Interviewer: How does a nanobody grip a site that mixes greasy side chains, charged groups and exposed backbone? The target is a GntR family DNA-binding transcriptional regulator from Nocardiopsaceae.

Target: MAIDLDGPEFLRDQVAAILRGRISSGEYPPRRRIPPELELMDEFKVSRPTVRAALSILEAEGLIVTLRGKGRYVTGHLPPDANE

Starting nanobody: EVQLVESGGGLVQAGESLRLSCAASGSNDIFLLMGWYRQPPGKQREGVAAITLNGNTKYAESVKGRFAISKANAKNTVYLQMNSLRPEDTAVYYCKVDTLSAEYWGQGTQVTVSS

Backbone model:
Amino acid sequence: MAIDLDGPEFLRDQVAAILRGRISSGEYPPRRRIPPELELMDEFKVSRPTVRAALSILEAEGLIVTLRGKGRYVTGHLPPDANE
Amino acid sequence: EVQLVESGGGLVQAGESLRLSCAASGSNDIFLLMGWYRQPPGKQREGVAAITLNGNTKYAESVKGRFAISKANAKNTVYLQMNSLRPEDTAVYYCKVDTLSAEYWGQGTQVTVSS
Repeated sequence: MAIDLDGPEFLRDQVAAILRGRISSGEYPPRRRIPPELELMDEFKVSRPTVRAALSILEAEGLIVTLRGKGRYVTGHLPPDANE
Repeated sequence: EVQLVESGGGLVQAGESLRLSCAASGSNDIFLLMGWYRQPPGKQREGVAAITLNGNTKYAESVKGRFAISKANAKNTVYLQMNSLRPEDTAVYYCKVDTLSAEYWGQGTQVTVSS
């Protein structure tokens, strides 16, 4: 998936969808740190508030948690029926 | 290592409520996710509810609106309030904790709902 600056979807939702896909595919494995905000900003060419909004969506969905001073980590999942 | 002790199970009639507790001890690791799974008779273990370190919750569709998960951070304890119980909720209920390093499972507590 790619960011569509001209599309109708908010950038935060587009970034969230891409990151959600990486979590579900295992590119970002459970109990591991995801890339920091600055790296995500550079990758997607979006602002820090946009990255933070996307990460907040994922955190609200229970897919990541924020550890103060350590970053954001992928949560475990509920086998066999993980409603992420 | 983390030890998990579930309690609060039992035999109830359909429509009644139970509250399960799971107390975690034995580790200083960070708990990323705490949750409840169940294994109905003759079926695979399935997810029921989970709560993240940050307090966000997830529920299986079959229990939404009837079950509520919560935690007491000071006690490393997670709770599952089960309302409007149905015979289909009959299962052994297991606590699970995901830490930074590993996942841990409780021994299970039986919940039986008679019609």

Designer: It has to cover the nonpolar surface without stranding polar groups. All structures and outcomes here are computed, not measured. Numbering runs sequentially along each chain, and substitutions are always in the binder.

Interviewer: In what direction, if any, would L53I with K58F move binding?

Designer: Upward, in the prediction, so this variant becomes the parent. In CDR2, I53 keeps leucine's contacts with target V65 and L67. K58 only grazed the target, whereas F58 lies against its A60, E61, G62 and L78. The ring plausibly buries more surface, though neither substitution is isolated.

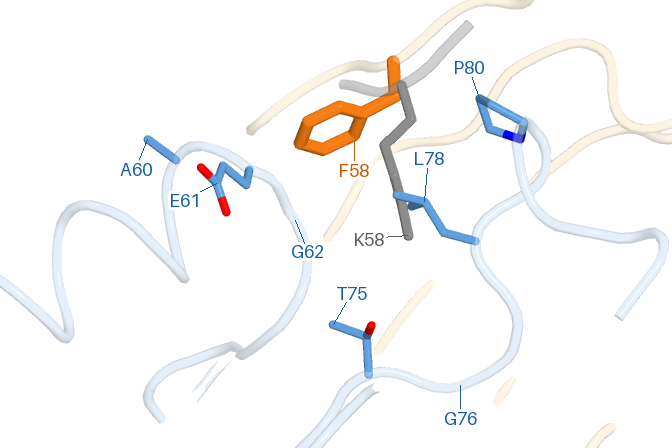
K58F near target A60, E61, G62 and L78, with the old side chain gray, the new one orange and target residues blue. Dashes in these pictures mark polar contacts in a single prediction; the discussion ignores those that don't recur across predictions.

Interviewer: Does I53T with N56F strengthen or weaken the complex?

Designer: Neither, as modelled, and the parent stays. T53 loses target L67, while F56 trades a hydrogen bond to the target's E59 backbone for contact with E59 and A60. Gains and losses may cancel.

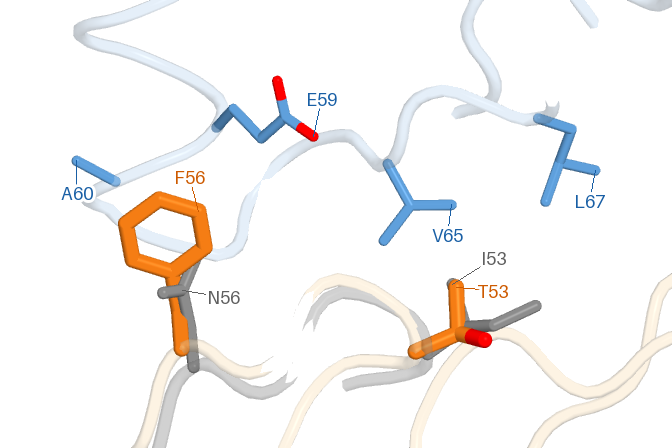
I53T and N56F beside target E59, A60, V65 and L67.

Interviewer: Is the N54K, Y59F variant a better binder than the parent?

Designer: No, it is predicted to be poorer. N54 touches target V65 and hydrogen-bonds to the T66 backbone, and lysine does neither. Binder position 59 hardly reaches the target with either ring, so I suspect the lysine.

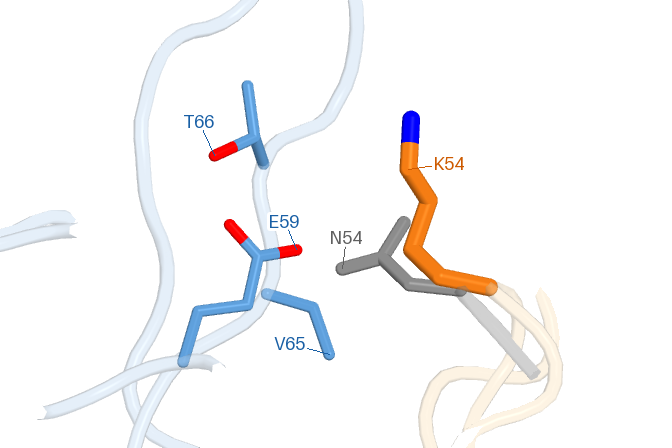
N54K beside target E59, V65 and T66.

Interviewer: How does N54W with D98H affect affinity?

Designer: Predicted affinity drops sharply, and no reliable pose emerges. D98, in CDR3, only skimmed the target. Tryptophan may be too bulky for the backbone-bonding spot N54 occupies, but histidine could contribute too.

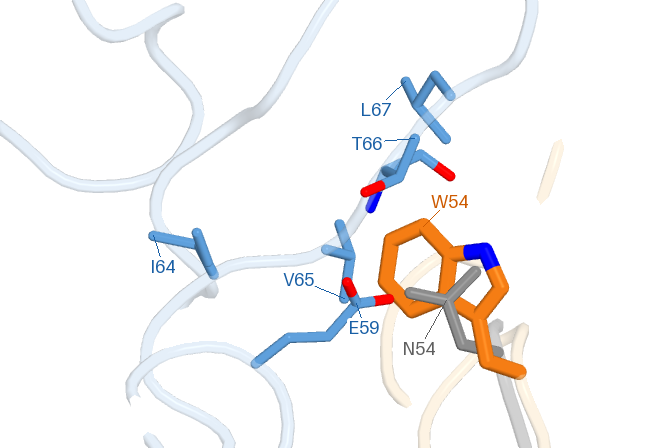
N54W laid onto the parent's pose, near target E59, V65 and T66.

Interviewer: Which way would L32W move binding?

Designer: Steeply downward, by prediction. L32, in CDR1, nestles among target R31, V65 and L67. With tryptophan the complex has no trustworthy arrangement, suggesting too little room for the rings.

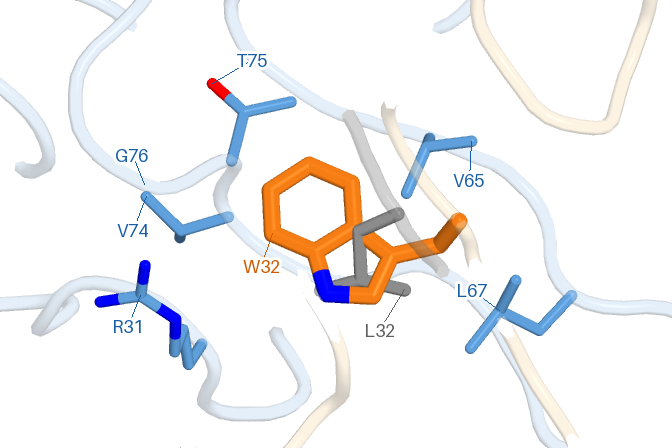
L32W among target R31, V65 and L67.

Interviewer: Does A102G strengthen or weaken the complex?

Designer: Neither, computationally. Both residues merely brush target R31, so this CDR3 methyl group seems dispensable. The parent is unchanged.

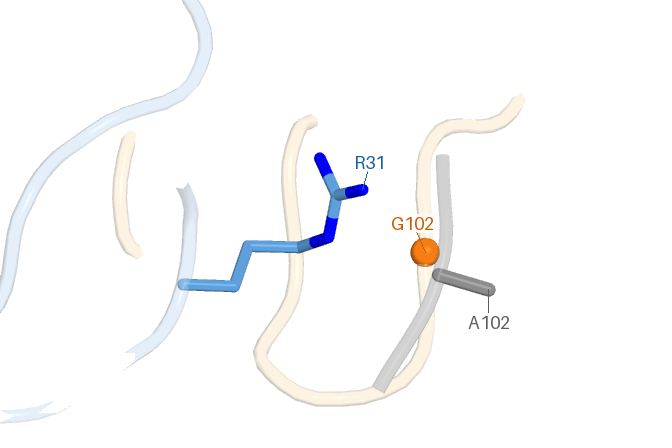
A102G near target R31.

Interviewer: Is the L33W variant a better binder?

Designer: Yes, far better in the prediction, and it becomes the parent. L33 touched target L78, while W33 spans T75, L78 and P79. The broad indole probably suits this loop by covering more nonpolar surface. Binder T99 also gains a backbone hydrogen bond to target R31, although framework Y37 loses its bond to the target's H77 backbone.

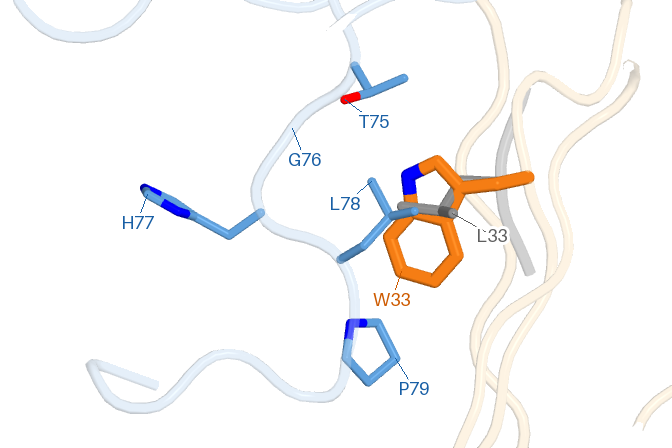
L33W against target T75, L78 and P79.

Interviewer: What do L32A and W33L do to affinity?

Designer: Computed affinity decreases. A32 retains only a faint touch of target V65, and L33 gives up the tryptophan's hold on the loop. Both changes remove nonpolar bulk, and both may cost something.

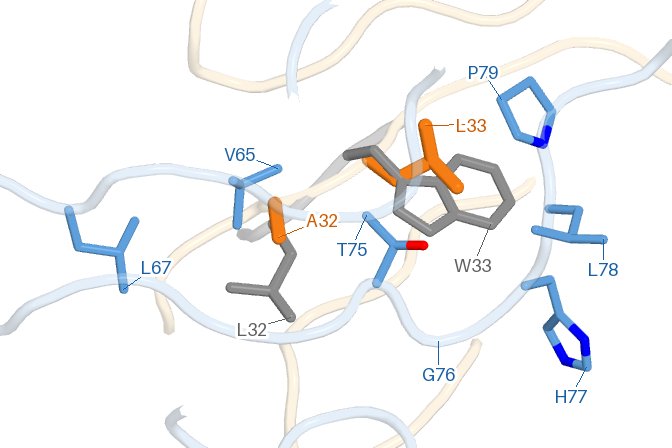
W33L and L32A near target V65, L67, T75 and L78.

Interviewer: Where would W33V with F58Y take binding?

Designer: Far downward, as modelled. V33 still meets target T75 and L78 but misses P79. Y58 gains a hydrogen bond to the target's E59 backbone and loses A60, while binder I53 loses target V65. Removing the indole is a likely cause, though tyrosine may share the blame.

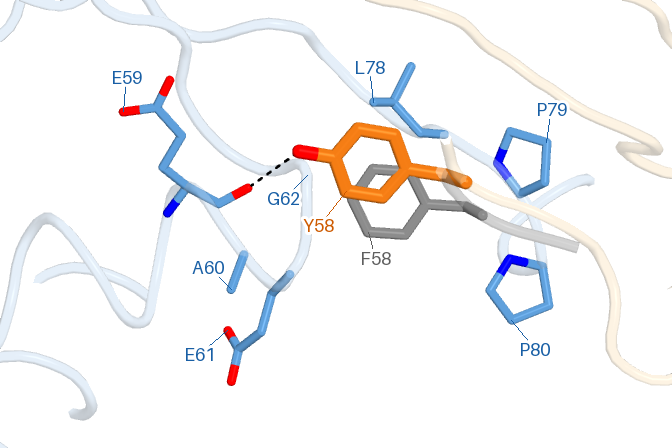
F58Y near target E59, E61, G62 and L78.

Interviewer: Does F58R with D98E strengthen or weaken the complex?

Designer: Neither is predicted, so the parent stays. R58 leaves target A60, E61 and G62, keeps L78 and hydrogen-bonds to the P80 backbone. E98 preserves the salt bridge D98 now makes with target R31 and adds a bond to the G76 backbone, while binder T99 loses its bond. Polar gains may offset the missing ring.

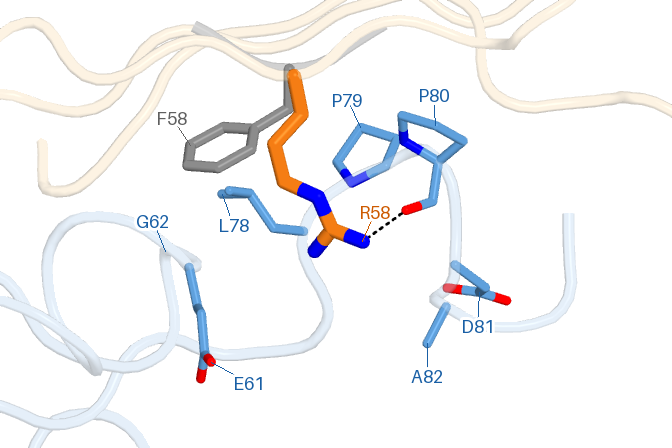
F58R near target L78, P79 and P80.

Interviewer: Is the W33T, N56H variant a better binder?

Designer: No, it is expected to be poorer. T33 hydrogen-bonds to the target's G76 backbone but abandons T75, L78 and P79. H56 shifts its backbone partner from target E59 to A60. The new bonds apparently cannot replace the indole's coverage.

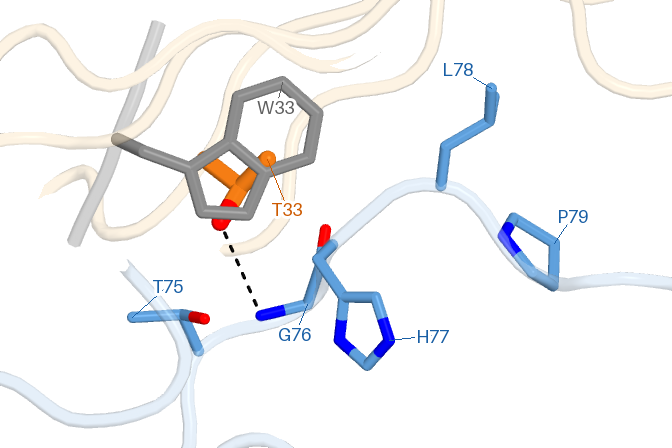
W33T beside target T75, G76, L78 and P79.

Interviewer: What is the effect of W33H with T52Y on affinity?

Designer: A large predicted decrease, with no dependable pose. Histidine offers the target loop a smaller, more polar ring, and tyrosine may crowd the place where T52 meets target V65. I cannot separate those effects.

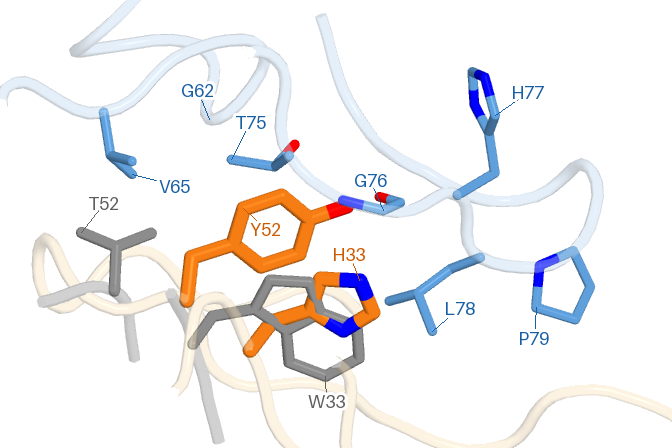
W33H and T52Y near target V65, T75 and L78.

Interviewer: In what direction would Y59F alone move binding?

Designer: It stays put in the prediction. Y59 scarcely reaches target P80, and F59 makes no lasting contact. That points further toward N54K as the cause of the earlier pair's loss.

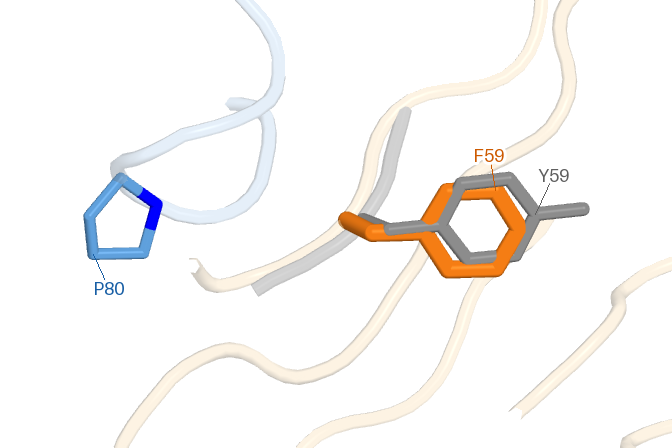
Y59F near target P80.

Interviewer: Does I53V with T99R strengthen or weaken the complex?

Designer: Neither, as computed. V53 keeps target V65 but loses L67. R99 retains the bond to target R31, as suits a bond made by the backbone, and binder E103 gains a salt bridge to that arginine.

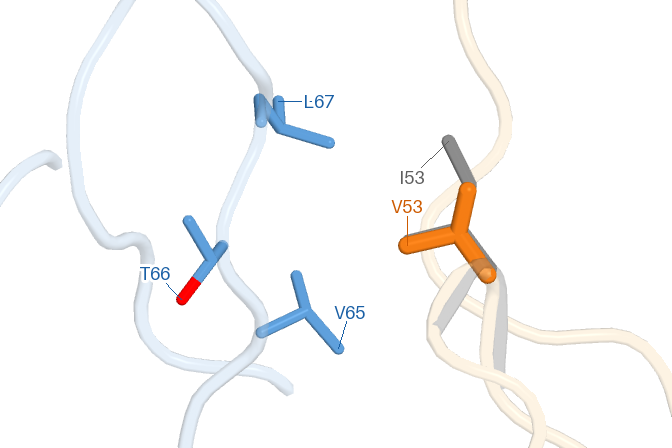
I53V beside target V65, T66 and L67.

Interviewer: Is the T99D variant a better binder?

Designer: No, they are predicted to be on par, and the parent stands. The backbone bond to target R31 survives again, so this position seems indifferent to charge. Binder Y37 picks up target E84 without evident benefit.

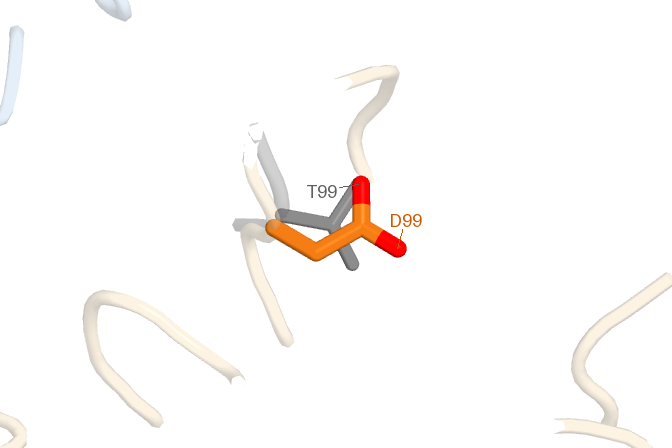
T99D, with no target residue close enough to draw.

Interviewer: How do T52R and N54T affect affinity?

Designer: Modelled affinity falls steeply, and the pose becomes uncertain. Arginine may overfill the space by target V65, and threonine may fail to reach the T66 backbone as asparagine does. Either could be responsible.

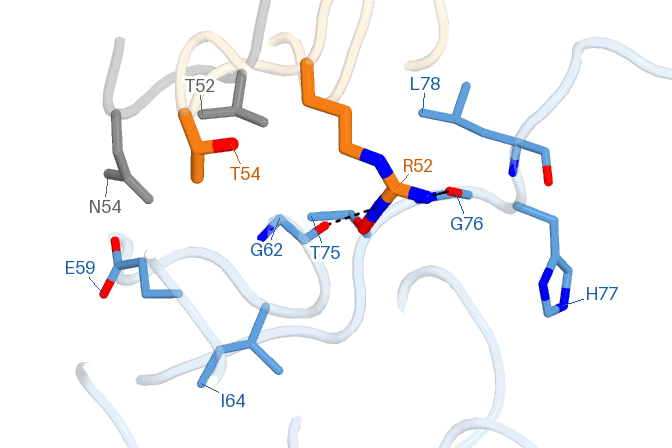
T52R and N54T near target E59, G62 and I64.

Interviewer: Which way would F31I with M34W move binding?

Designer: Upward, by prediction, making this the parent. Neither position holds a steady target contact before or after, so direct contacts do not explain it. Their neighbour W33 gains a hydrogen bond to the target's T75 backbone, perhaps because CDR1 sits differently.

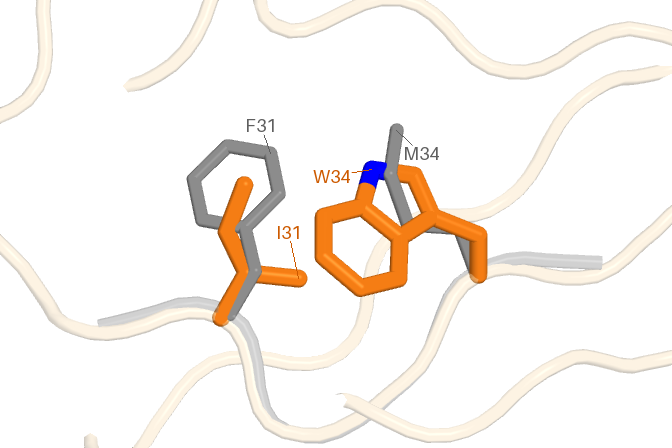
F31I and M34W, with no target residue close enough to draw.

Interviewer: Does N28S strengthen or weaken the complex?

Designer: Neither, in the model. Neither side chain engages the target from this CDR1 position, and the parent stays.

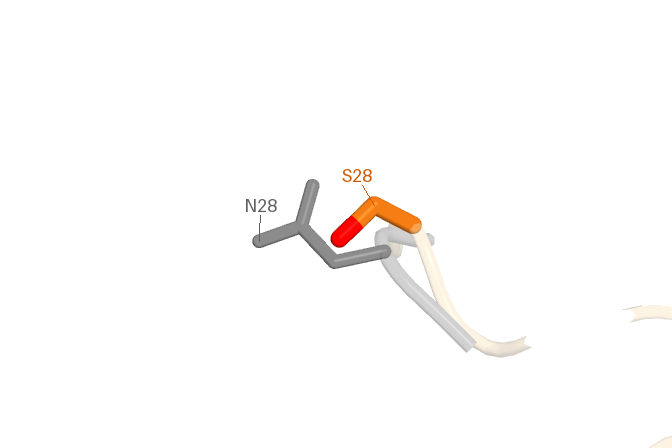
N28S, with no target residue close enough to draw.

Interviewer: Which design is best overall?

Designer: The one carrying F31I, L33W, M34W, L53I and K58F. It is predicted to bind far better than the start, with a confidently modelled interface.

Final nanobody: EVQLVESGGGLVQAGESLRLSCAASGSNDIILWWGWYRQPPGKQREGVAAITINGNTFYAESVKGRFAISKANAKNTVYLQMNSLRPEDTAVYYCKVDTLSAEYWGQGTQVTVSS

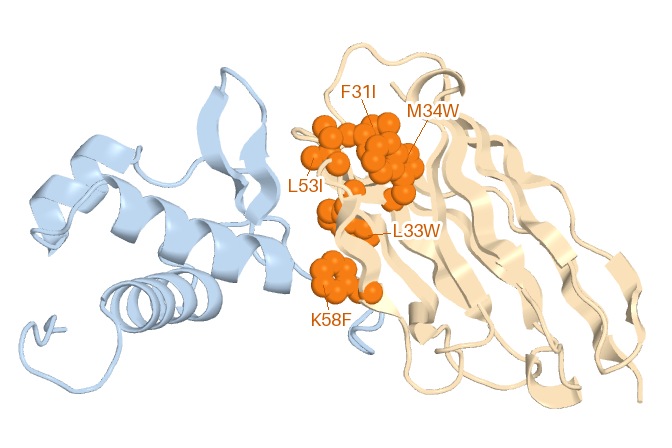
The final complex, target pale blue and binder pale orange, with side chains that differ from the start as orange spheres.

Interviewer: So what does this target want from a binder?

Designer: The predictions favor nonpolar coverage of two areas. The target's T75 to P79 loop takes tryptophan at binder position 33, with F58 also covering target L78, though arginine at 58 is tolerated alongside E98. The target's V65 and L67 take moderate aliphatic side chains, the binder's L32 and I53, with I30 and L100 also meeting L67.

Around those, the predictions favor a compact T52, asparagine at 54 for the target's T66 backbone, and an acid at 98 for target R31. Binder positions 28, 59, 99 and 102 tolerate the changes tried. Avoid tryptophan at 32, and be wary of shrinking W33, enlarging T52 or replacing N54: every variant doing so has weaker predicted binding, although each also carries a second substitution.